User: The target is a transcriptional regulator from Actinomycetota.

Target sequence: MVADDLIIGVDDGVVTRAGEPISLSRTEFRLLVELAVSEGRICSREHLLDRVWGYGYFGDSRIVDVHIRRLRTRVEADPANPRYVVTARGLGYRLAI

Starting antibody Fv, numbered sequentially along each chain: VH: QVQLQQSDAELVKPGASVKISCKASGYTFTSYAMHWAKQKPEQGLEWIGYINPKYGITKYNEKFKGKATLTADKSSSTAYMQLNSLTSEDSAVYFCKRAHSDHWGQGTTLTVSS VL: DIQMTQSPASLSVSVGETVTITCRASENIDYMLAWYQQKQGKSPQLLVYAADALDDGVPSRFSGSGSGTQYSLKINSLQSEDFGSYYCQHIYSEPYTFGGGTRLEIK

The two are predicted to dock like this:
């Protein structure tokens, strides 16, 4: 899976940006993969919650927003102005490809 | 507005069974799991399990398998927890709680007394 | 099962003091920790989710912190309405276990 110079090795769990490896937590990696397999389509918060955390997740659904912010700190050069993991205002998140 | 209204306190004898209800309103009942928790004053909170009310699929904390049975009635938007073979260790306050948000029932006090 | 060790079990303090409550998980819970406040006779109420994110309407004198196995809830300039019980909970994996609780009492 590729988004410009961000390469996502779904099977081997290796993520690189411009050839440099990026360390992600298990949850951050699963979130990135779900965005990637949606091929630039918008993923709603509820979709991401179900796919990454699960139907029976006990906690608050805002965990999605927190993990998007954490993912940006790992993969974006400037998390405040994201290039890969972008917000679709009022709809959710997507991977820009 | 999401509300979870639980059934009244119960006083029961050892060896009996009890069924605690949790009536949901203010949201689509079948869209979210319903969790249950136990609270004893000196032992704090314990997670019991959840039910998917759409399909009746359950997950249990292993500690409560055989003790608790979770069910749901879609037509009345009500989740139930049955507790079997009651002992004094089952005396507690029991809460229902909706998944994905901080909505709890008011609690149902169960007292098991010989 | 992941064990949650919460301390202290009780604390007697005055209004205006600063309080720290800690939770230690027996294994890494990847920031998936919540803090609840519970008043006597009431259900738990969420204060903090994802270790450090405040629930809506929670005063800024509350803050959560930590990572891995070590987490804390801090209450600055304690107010009279802050007395009650506090619980941590991990939501990393089933079963979702709680800390033993901290009873915060007025001195």
């Amino acid at each position: 899976m590729v988004a410009d110079d961000l390469i996502i090795g779904v099977d081997d769990g290796v993520v690189t940006r411009a050839g440099e490896p990026i360390s992600l937590s298990r949850t951050e990696f699963r979130l990135l993969v779900e965005l990637a397999v949606s091929e630039g389509r918008i993923c709603s918060r509820e979709h991401l919650l179900d796919r990454v955390w699960g139907y029976g997740y006990f906690g608050d659904s805002r965990i999605v927003d927190v993990h998007i912010r954490r993912l940006r700190t790992r993969v974006e050069a400037d998390p405040a102005n994201p290039r890969y993991v972008v917000t679709a205002r009022g709809l959710g998140y997507r991977l820009a490809i | 507005q999401v509300q979870l209204q639980q059934s009244d306190a119960e006083l029961v004898k050892p060896g009996a069974s009890v069924k605690i209800s949790c009536k949901a309103s203010g949201y689509t009942f079948t869209s979210y799991a319903m969790h249950w928790a136990k609270q004893k004053p000196e032992q704090g909170l314990e997670w019991i399990g959840y039910i998917n009310p759409k399909y009746g699929i359950t997950k249990y904390n292993e500690k409560f398998k055989g003790k608790a049975t979770l069910t749901a009635d879609k037509s009345s938007s009500t989740a139930y927890m049955q507790l079997n073979s009651l002992t004094s260790e089952d005396s507690a306050v029991y809460f229902c709680k909706r998944a994905h948000s901080d909505h709890w029932g008011q609690g149902t006090t169960l007292t098991v007394s010989s | 099962d992941i064990q949650m060790t919460q301390s202290p079990a009780s604390l007697s303090v005055s209004v205006g003091e600063t309080v720290t409550i800690t939770c230690r998980a027996s294994e890494n819970i990847d920031y998936m920790l919540a803090w609840y406040q519970q008043k006597q006779g009431k259900s738990p109420q969420l204060l903090v989710y994802a270790a450090d994110a405040l629930d809506d309407g929670v005063p800024s004198r509350f803050s959560g912190s930590g990572s891995g196995t070590q987490y804390s809830l801090k209450i600055n300039s304690l107010q009279s309405e802050d007395f009650g019980s506090y619980y941590c909970q991990h939501i990393y994996s089933e079963p979702y276990t709680f800390g033993g609780g901290t009873r915060l009492e007025i001195k």

Expert: All structures and binding outcomes here are computed predictions, not measurements.

User: What does heavy-chain H35I/H100T do?

Expert: Predicted affinity is lower. Ile35 still touches target Phe58 but cannot make histidine's hydrogen bond to the Gly56 backbone. Thr100, in CDR-H3, gives up packing against target Tyr55 and Tyr57. Either loss could matter.

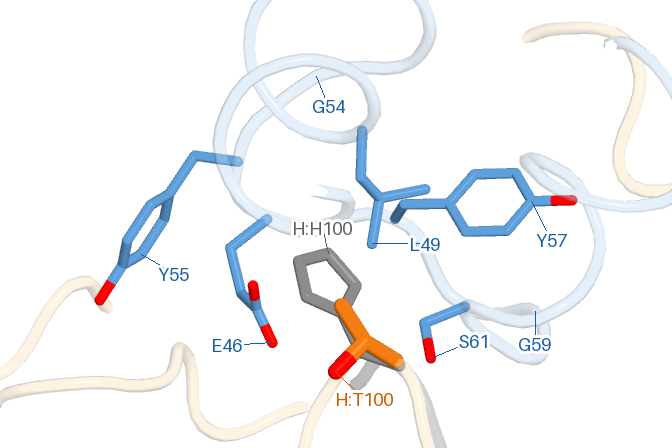
Heavy-chain H100T near target Leu49, Tyr55 and Tyr57, with the old side chain gray, the new one orange and target residues blue. Here and below, any dashes link polar atoms that lie close in one sampled model; some don't hold up in repeat predictions, and the text doesn't count them.

User: And heavy-chain H100N/D102H?

Expert: Predicted binding is essentially unchanged. Asn100 trades histidine's packing on target Tyr55 and Tyr57 for hydrogen bonds to the Tyr57 backbone, and His102 bonds to target Asp60. Gains and losses may balance.

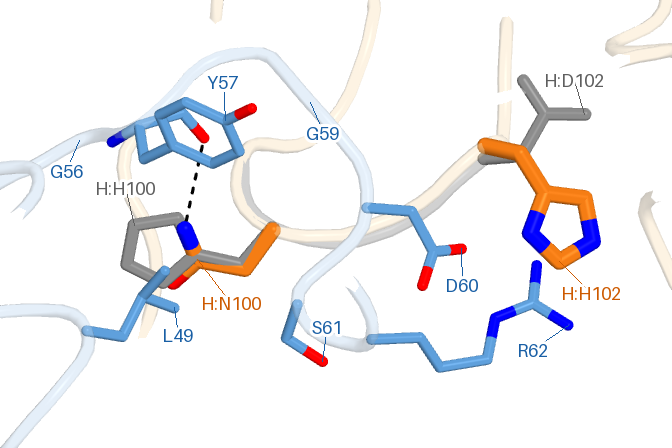
Heavy-chain H100N/D102H with target Tyr57, Gly59 and Asp60.

User: What about heavy-chain H35F alone?

Expert: It is a poorer predicted binder. The ring lies against target Gly56, Tyr57 and Phe58, but the hydrogen bond to Gly56 disappears, as with isoleucine. This CDR-H1 position appears to need a polar group more than extra packing.

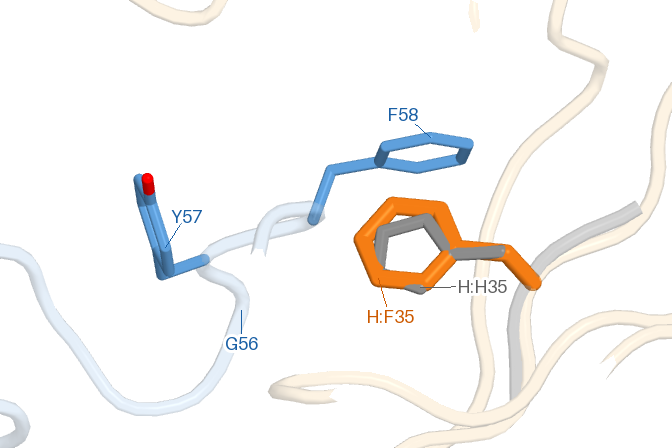
Heavy-chain H35F beside target Gly56, Tyr57 and Phe58.

User: How does heavy-chain A99Q with light-chain D55E/Y92Q fare?

Expert: Predicted binding is reduced. Heavy-chain Gln99 gains a hydrogen bond to the target's Tyr55 backbone while neighboring His100 loses one. Light-chain Glu55 keeps the salt bridge to target Arg62, and position 92 only grazes target Arg26 either way. No single cause stands out.

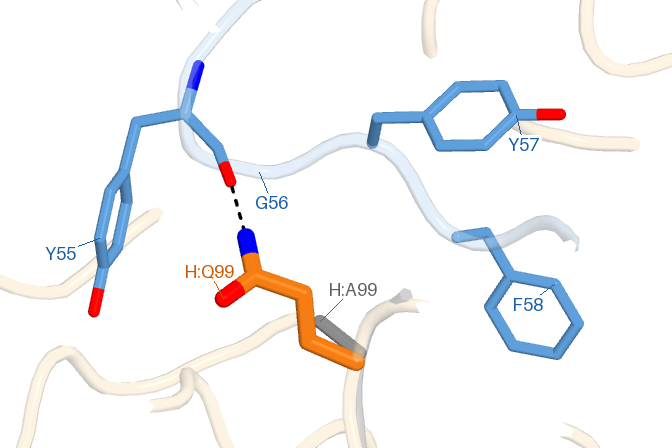
Heavy-chain A99Q near target Tyr55 through Phe58.

User: What happens with heavy-chain A99P/S101I?

Expert: Predicted affinity drops. Both positions had only faint contacts, yet the antibody shifts: heavy-chain Ala33 leaves target Tyr55, and His35 stops packing against target Phe58. Proline's rigidity or isoleucine's bulk may distort CDR-H3.

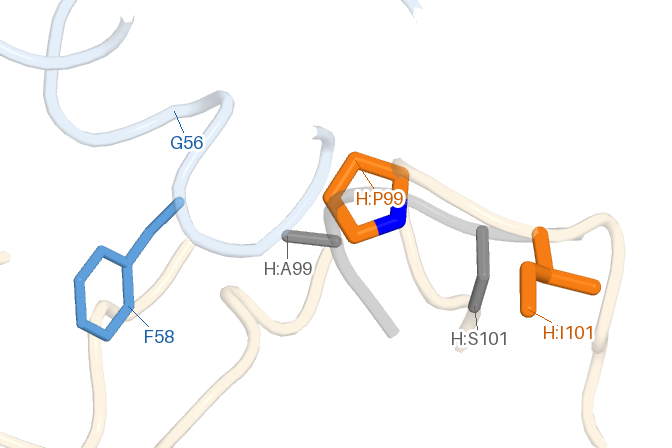
Heavy-chain A99P/S101I near target Gly56 and Phe58, with the old binder overlaid on the new pose.

User: And heavy-chain H100N with light-chain M32L?

Expert: Predicted binding is improved, and this mutant becomes the parent sequence. Asn100 again bonds to the target's Tyr57 backbone. In CDR-L1, Leu32 rests against target Trp53 and Ile63, where methionine made only glancing contact with the target. Branched leucine may fit this hydrophobic patch better, though neither replacement is tested alone.

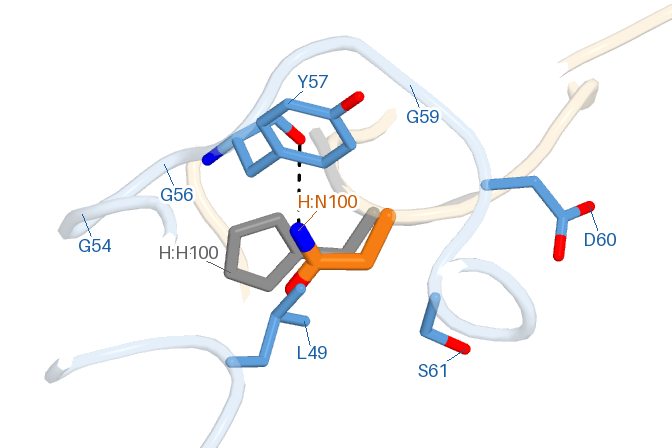
Heavy-chain H100N with target Leu49, Tyr57, Gly59 and Ser61.

User: What does light-chain Y49A/D56E do?

Expert: Predicted affinity is lower. Framework Tyr49 covered target Asp60, Arg62, Ile63 and Val66, and alanine loses all of these. Glu56 keeps the negative charge but loses the salt bridge to target Arg62, perhaps because the longer side chain misplaces it.

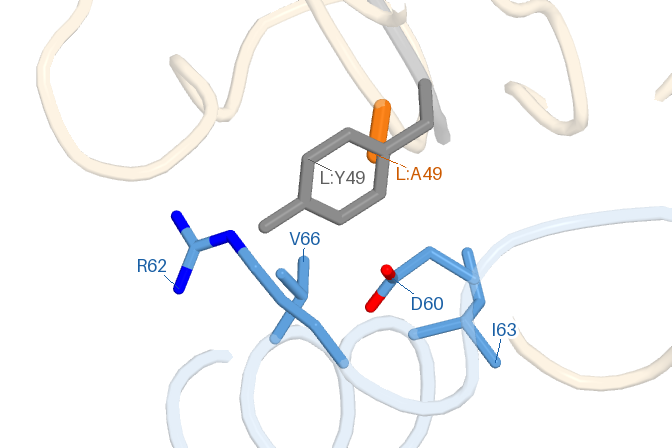
Light-chain Y49A with target Asp60, Arg62, Ile63 and Val66.

User: How about heavy-chain N52D with light-chain A50D?

Expert: This is a much poorer predicted binder. Heavy-chain Asp52 adds a hydrogen bond to target Tyr55, and light-chain Asp50 adds one to target His67 and a salt bridge to Arg70. These gains do not explain the result. One possibility is the cost of stripping water from carboxylates, as Asp50 presses against the target's hydrophobic Ile63 and Val66.

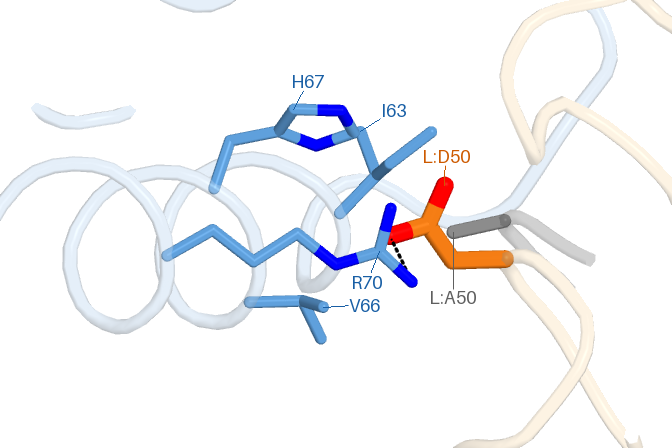
Light-chain A50D among target Ile63, Val66, His67 and Arg70.

User: And heavy-chain N52S/K97L/R98W?

Expert: Predicted binding is sharply reduced, and the antibody cannot be placed reliably on the target. In the parent sequence, Asn52 contacts target Tyr55, Lys97 packs against Phe58 and bonds to its backbone, and Arg98 just brushes it. Leucine cannot supply lysine's bond, but any of the three replacements could be responsible.

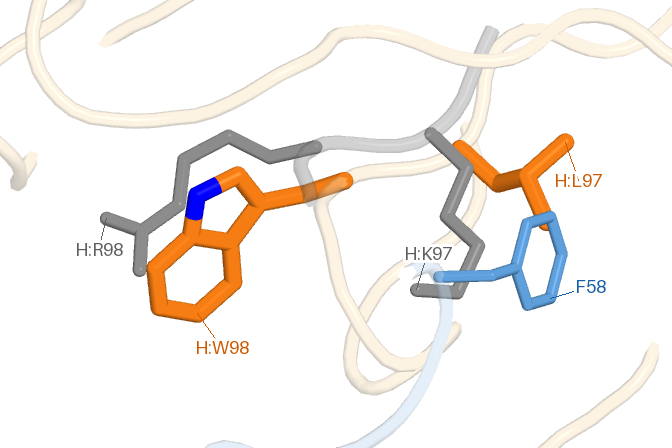
Heavy-chain K97L/R98W near target Phe58, with the mutant overlaid on the earlier pose.

User: What about light-chain I91L?

Expert: Predicted affinity is higher, so Leu91 joins the parent sequence. Both side chains contact target Tyr57 and Phe58 from CDR-L3. With the partners unchanged, the gain probably reflects shape: branching farther from the backbone may fit these rings better.

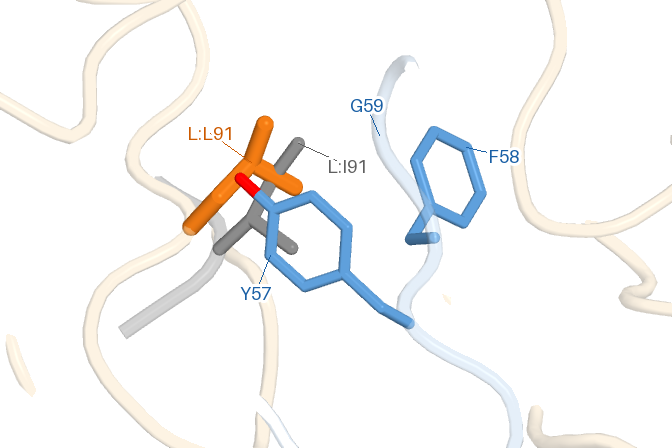
Light-chain I91L beside target Tyr57 and Phe58.

User: How does heavy-chain A33V/N100A with light-chain L32M fare?

Expert: It is a poorer predicted binder, and its pose shifts. Heavy-chain Val33 leaves target Tyr55 for the Phe58 backbone, Ala100 loses asparagine's hydrogen bonds, and light-chain Met32 contacts target Trp53 and Tyr57 instead of Ile63. Heavy-chain His35 and Trp47 no longer pack around target Phe58, which may be the main cost.

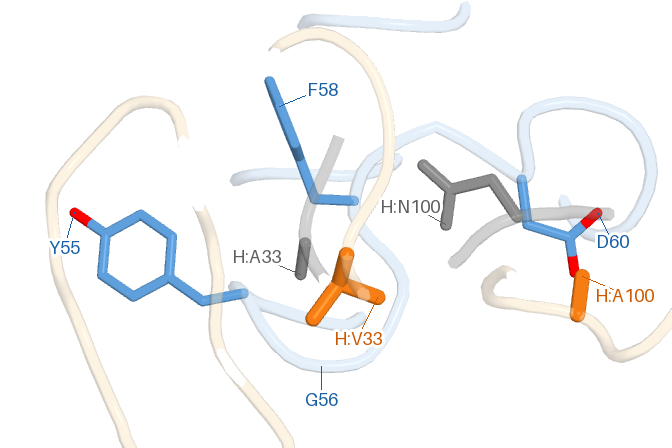
Heavy-chain A33V/N100A near target Tyr55, Phe58 and Asp60, with the old binder overlaid on the new pose.

User: And heavy-chain D102N with light-chain I29V/A53V?

Expert: Predicted binding improves, making this the parent sequence. Light-chain Val53, in CDR-L2, packs against target Val66, which alanine scarcely reached, and light-chain Asp30 gains a bond to the target's Arg26 backbone. Heavy-chain 102 and light-chain 29 have no lasting target contact before or after. The added hydrophobic contact is a plausible contributor, but its effect is not isolated.

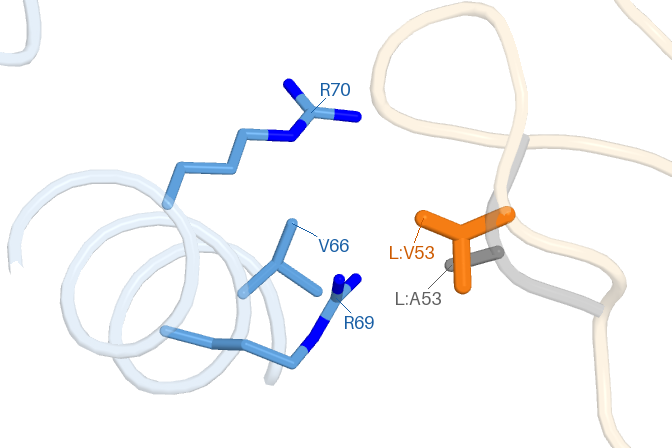
Light-chain A53V near target Val66, Arg69 and Arg70.

User: What happens with heavy-chain Y50Q/R98Q and light-chain Y31A?

Expert: Predicted affinity falls. Heavy-chain Gln50 loses tyrosine's packing on target Tyr55, Gln98 loses a faint contact with Phe58, and light-chain Ala31 leaves target Ser25. The antibody shifts, pulling heavy-chain His35 and Trp47 off target Phe58. The Tyr50 ring may help hold the original pose.

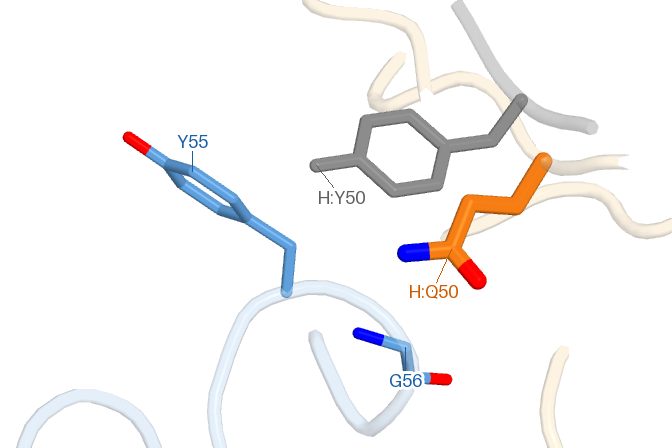
Heavy-chain Y50Q beside target Tyr55 and Gly56.

User: What about heavy-chain N100G with light-chain Y31G?

Expert: Predicted binding is about the same. Gly100 loses contact with target Leu49 but keeps the backbone bonds to Tyr57, Gly59 and Ser61, suggesting that the main chain does much of the work here. Light-chain Gly31 gives up target Ser25 at no evident cost.

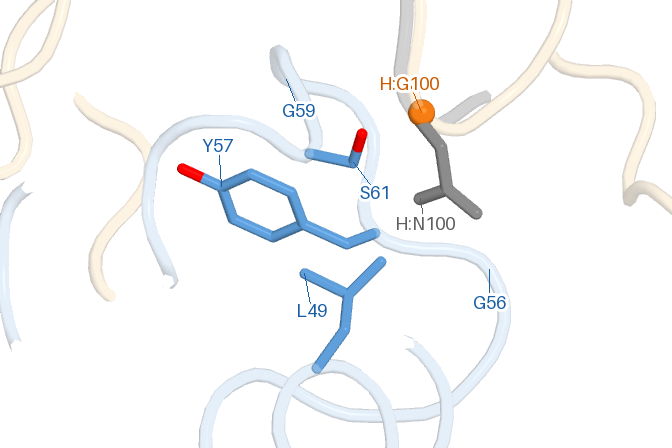
Heavy-chain N100G with target Leu49, Tyr57, Gly59 and Ser61.

User: And heavy-chain S31D/N100G with light-chain Y31G?

Expert: Predicted affinity again matches that of the parent sequence, which stays in place. The glycines behave as before, and neither serine nor aspartate at heavy-chain 31 holds a contact with the target.

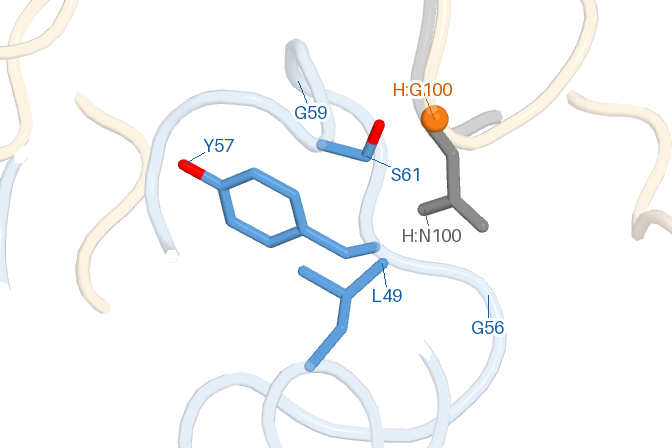
Heavy-chain N100G in this mutant, near target Tyr57, Gly59 and Ser61.

User: Which design is best overall?

Expert: It carries heavy-chain H100N/D102N and light-chain I29V/M32L/A53V/I91L, and is a far better predicted binder than the starting antibody.

Final sequence: VH: QVQLQQSDAELVKPGASVKISCKASGYTFTSYAMHWAKQKPEQGLEWIGYINPKYGITKYNEKFKGKATLTADKSSSTAYMQLNSLTSEDSAVYFCKRANSNHWGQGTTLTVSS VL: DIQMTQSPASLSVSVGETVTITCRASENVDYLLAWYQQKQGKSPQLLVYAADVLDDGVPSRFSGSGSGTQYSLKINSLQSEDFGSYYCQHLYSEPYTFGGGTRLEIK

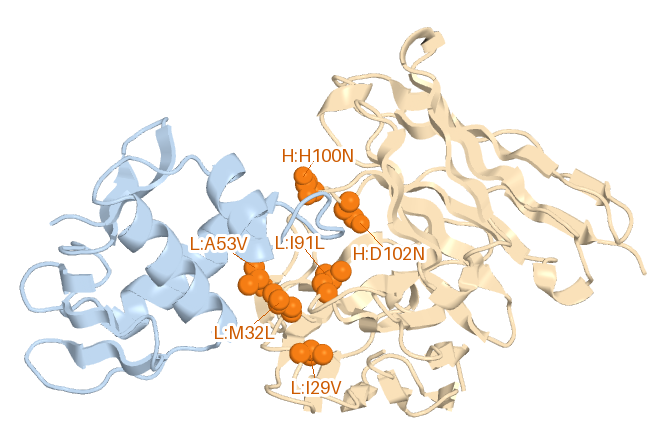
The whole final complex, with the target pale blue, the binder pale orange and side chains that differ from the start as orange spheres.

User: What does this target want from a binder?

Expert: The predictions favor a close grip on the target loop from Tyr55 to Asp60. Its Phe58 sits among heavy-chain Trp47 and Trp104 and light-chain Gln89, Leu91 and Tyr96, while heavy-chain Ala33, Tyr50 and Asn52 hold its Tyr55. Heavy-chain His35 and Lys97 supply hydrogen bonds to the loop's backbone, as does heavy-chain 100, where asparagine or glycine serves.

Along the target helices, the predictions favor hydrophobic light-chain side chains: Leu32 at Trp53 and Ile63, and Tyr49 and Val53 at Val66. Light-chain Asp55 and Asp56 pair with target Arg62, Asp52 with target Arg70, and Asp30 bonds to target Arg26 and Thr27.

They disfavor a nonpolar residue at heavy-chain 35 and combinations that loosen the packing around target Phe58. Stripping light-chain Tyr49 or adding charge at light-chain 50 also looks risky, though each is seen only alongside another replacement.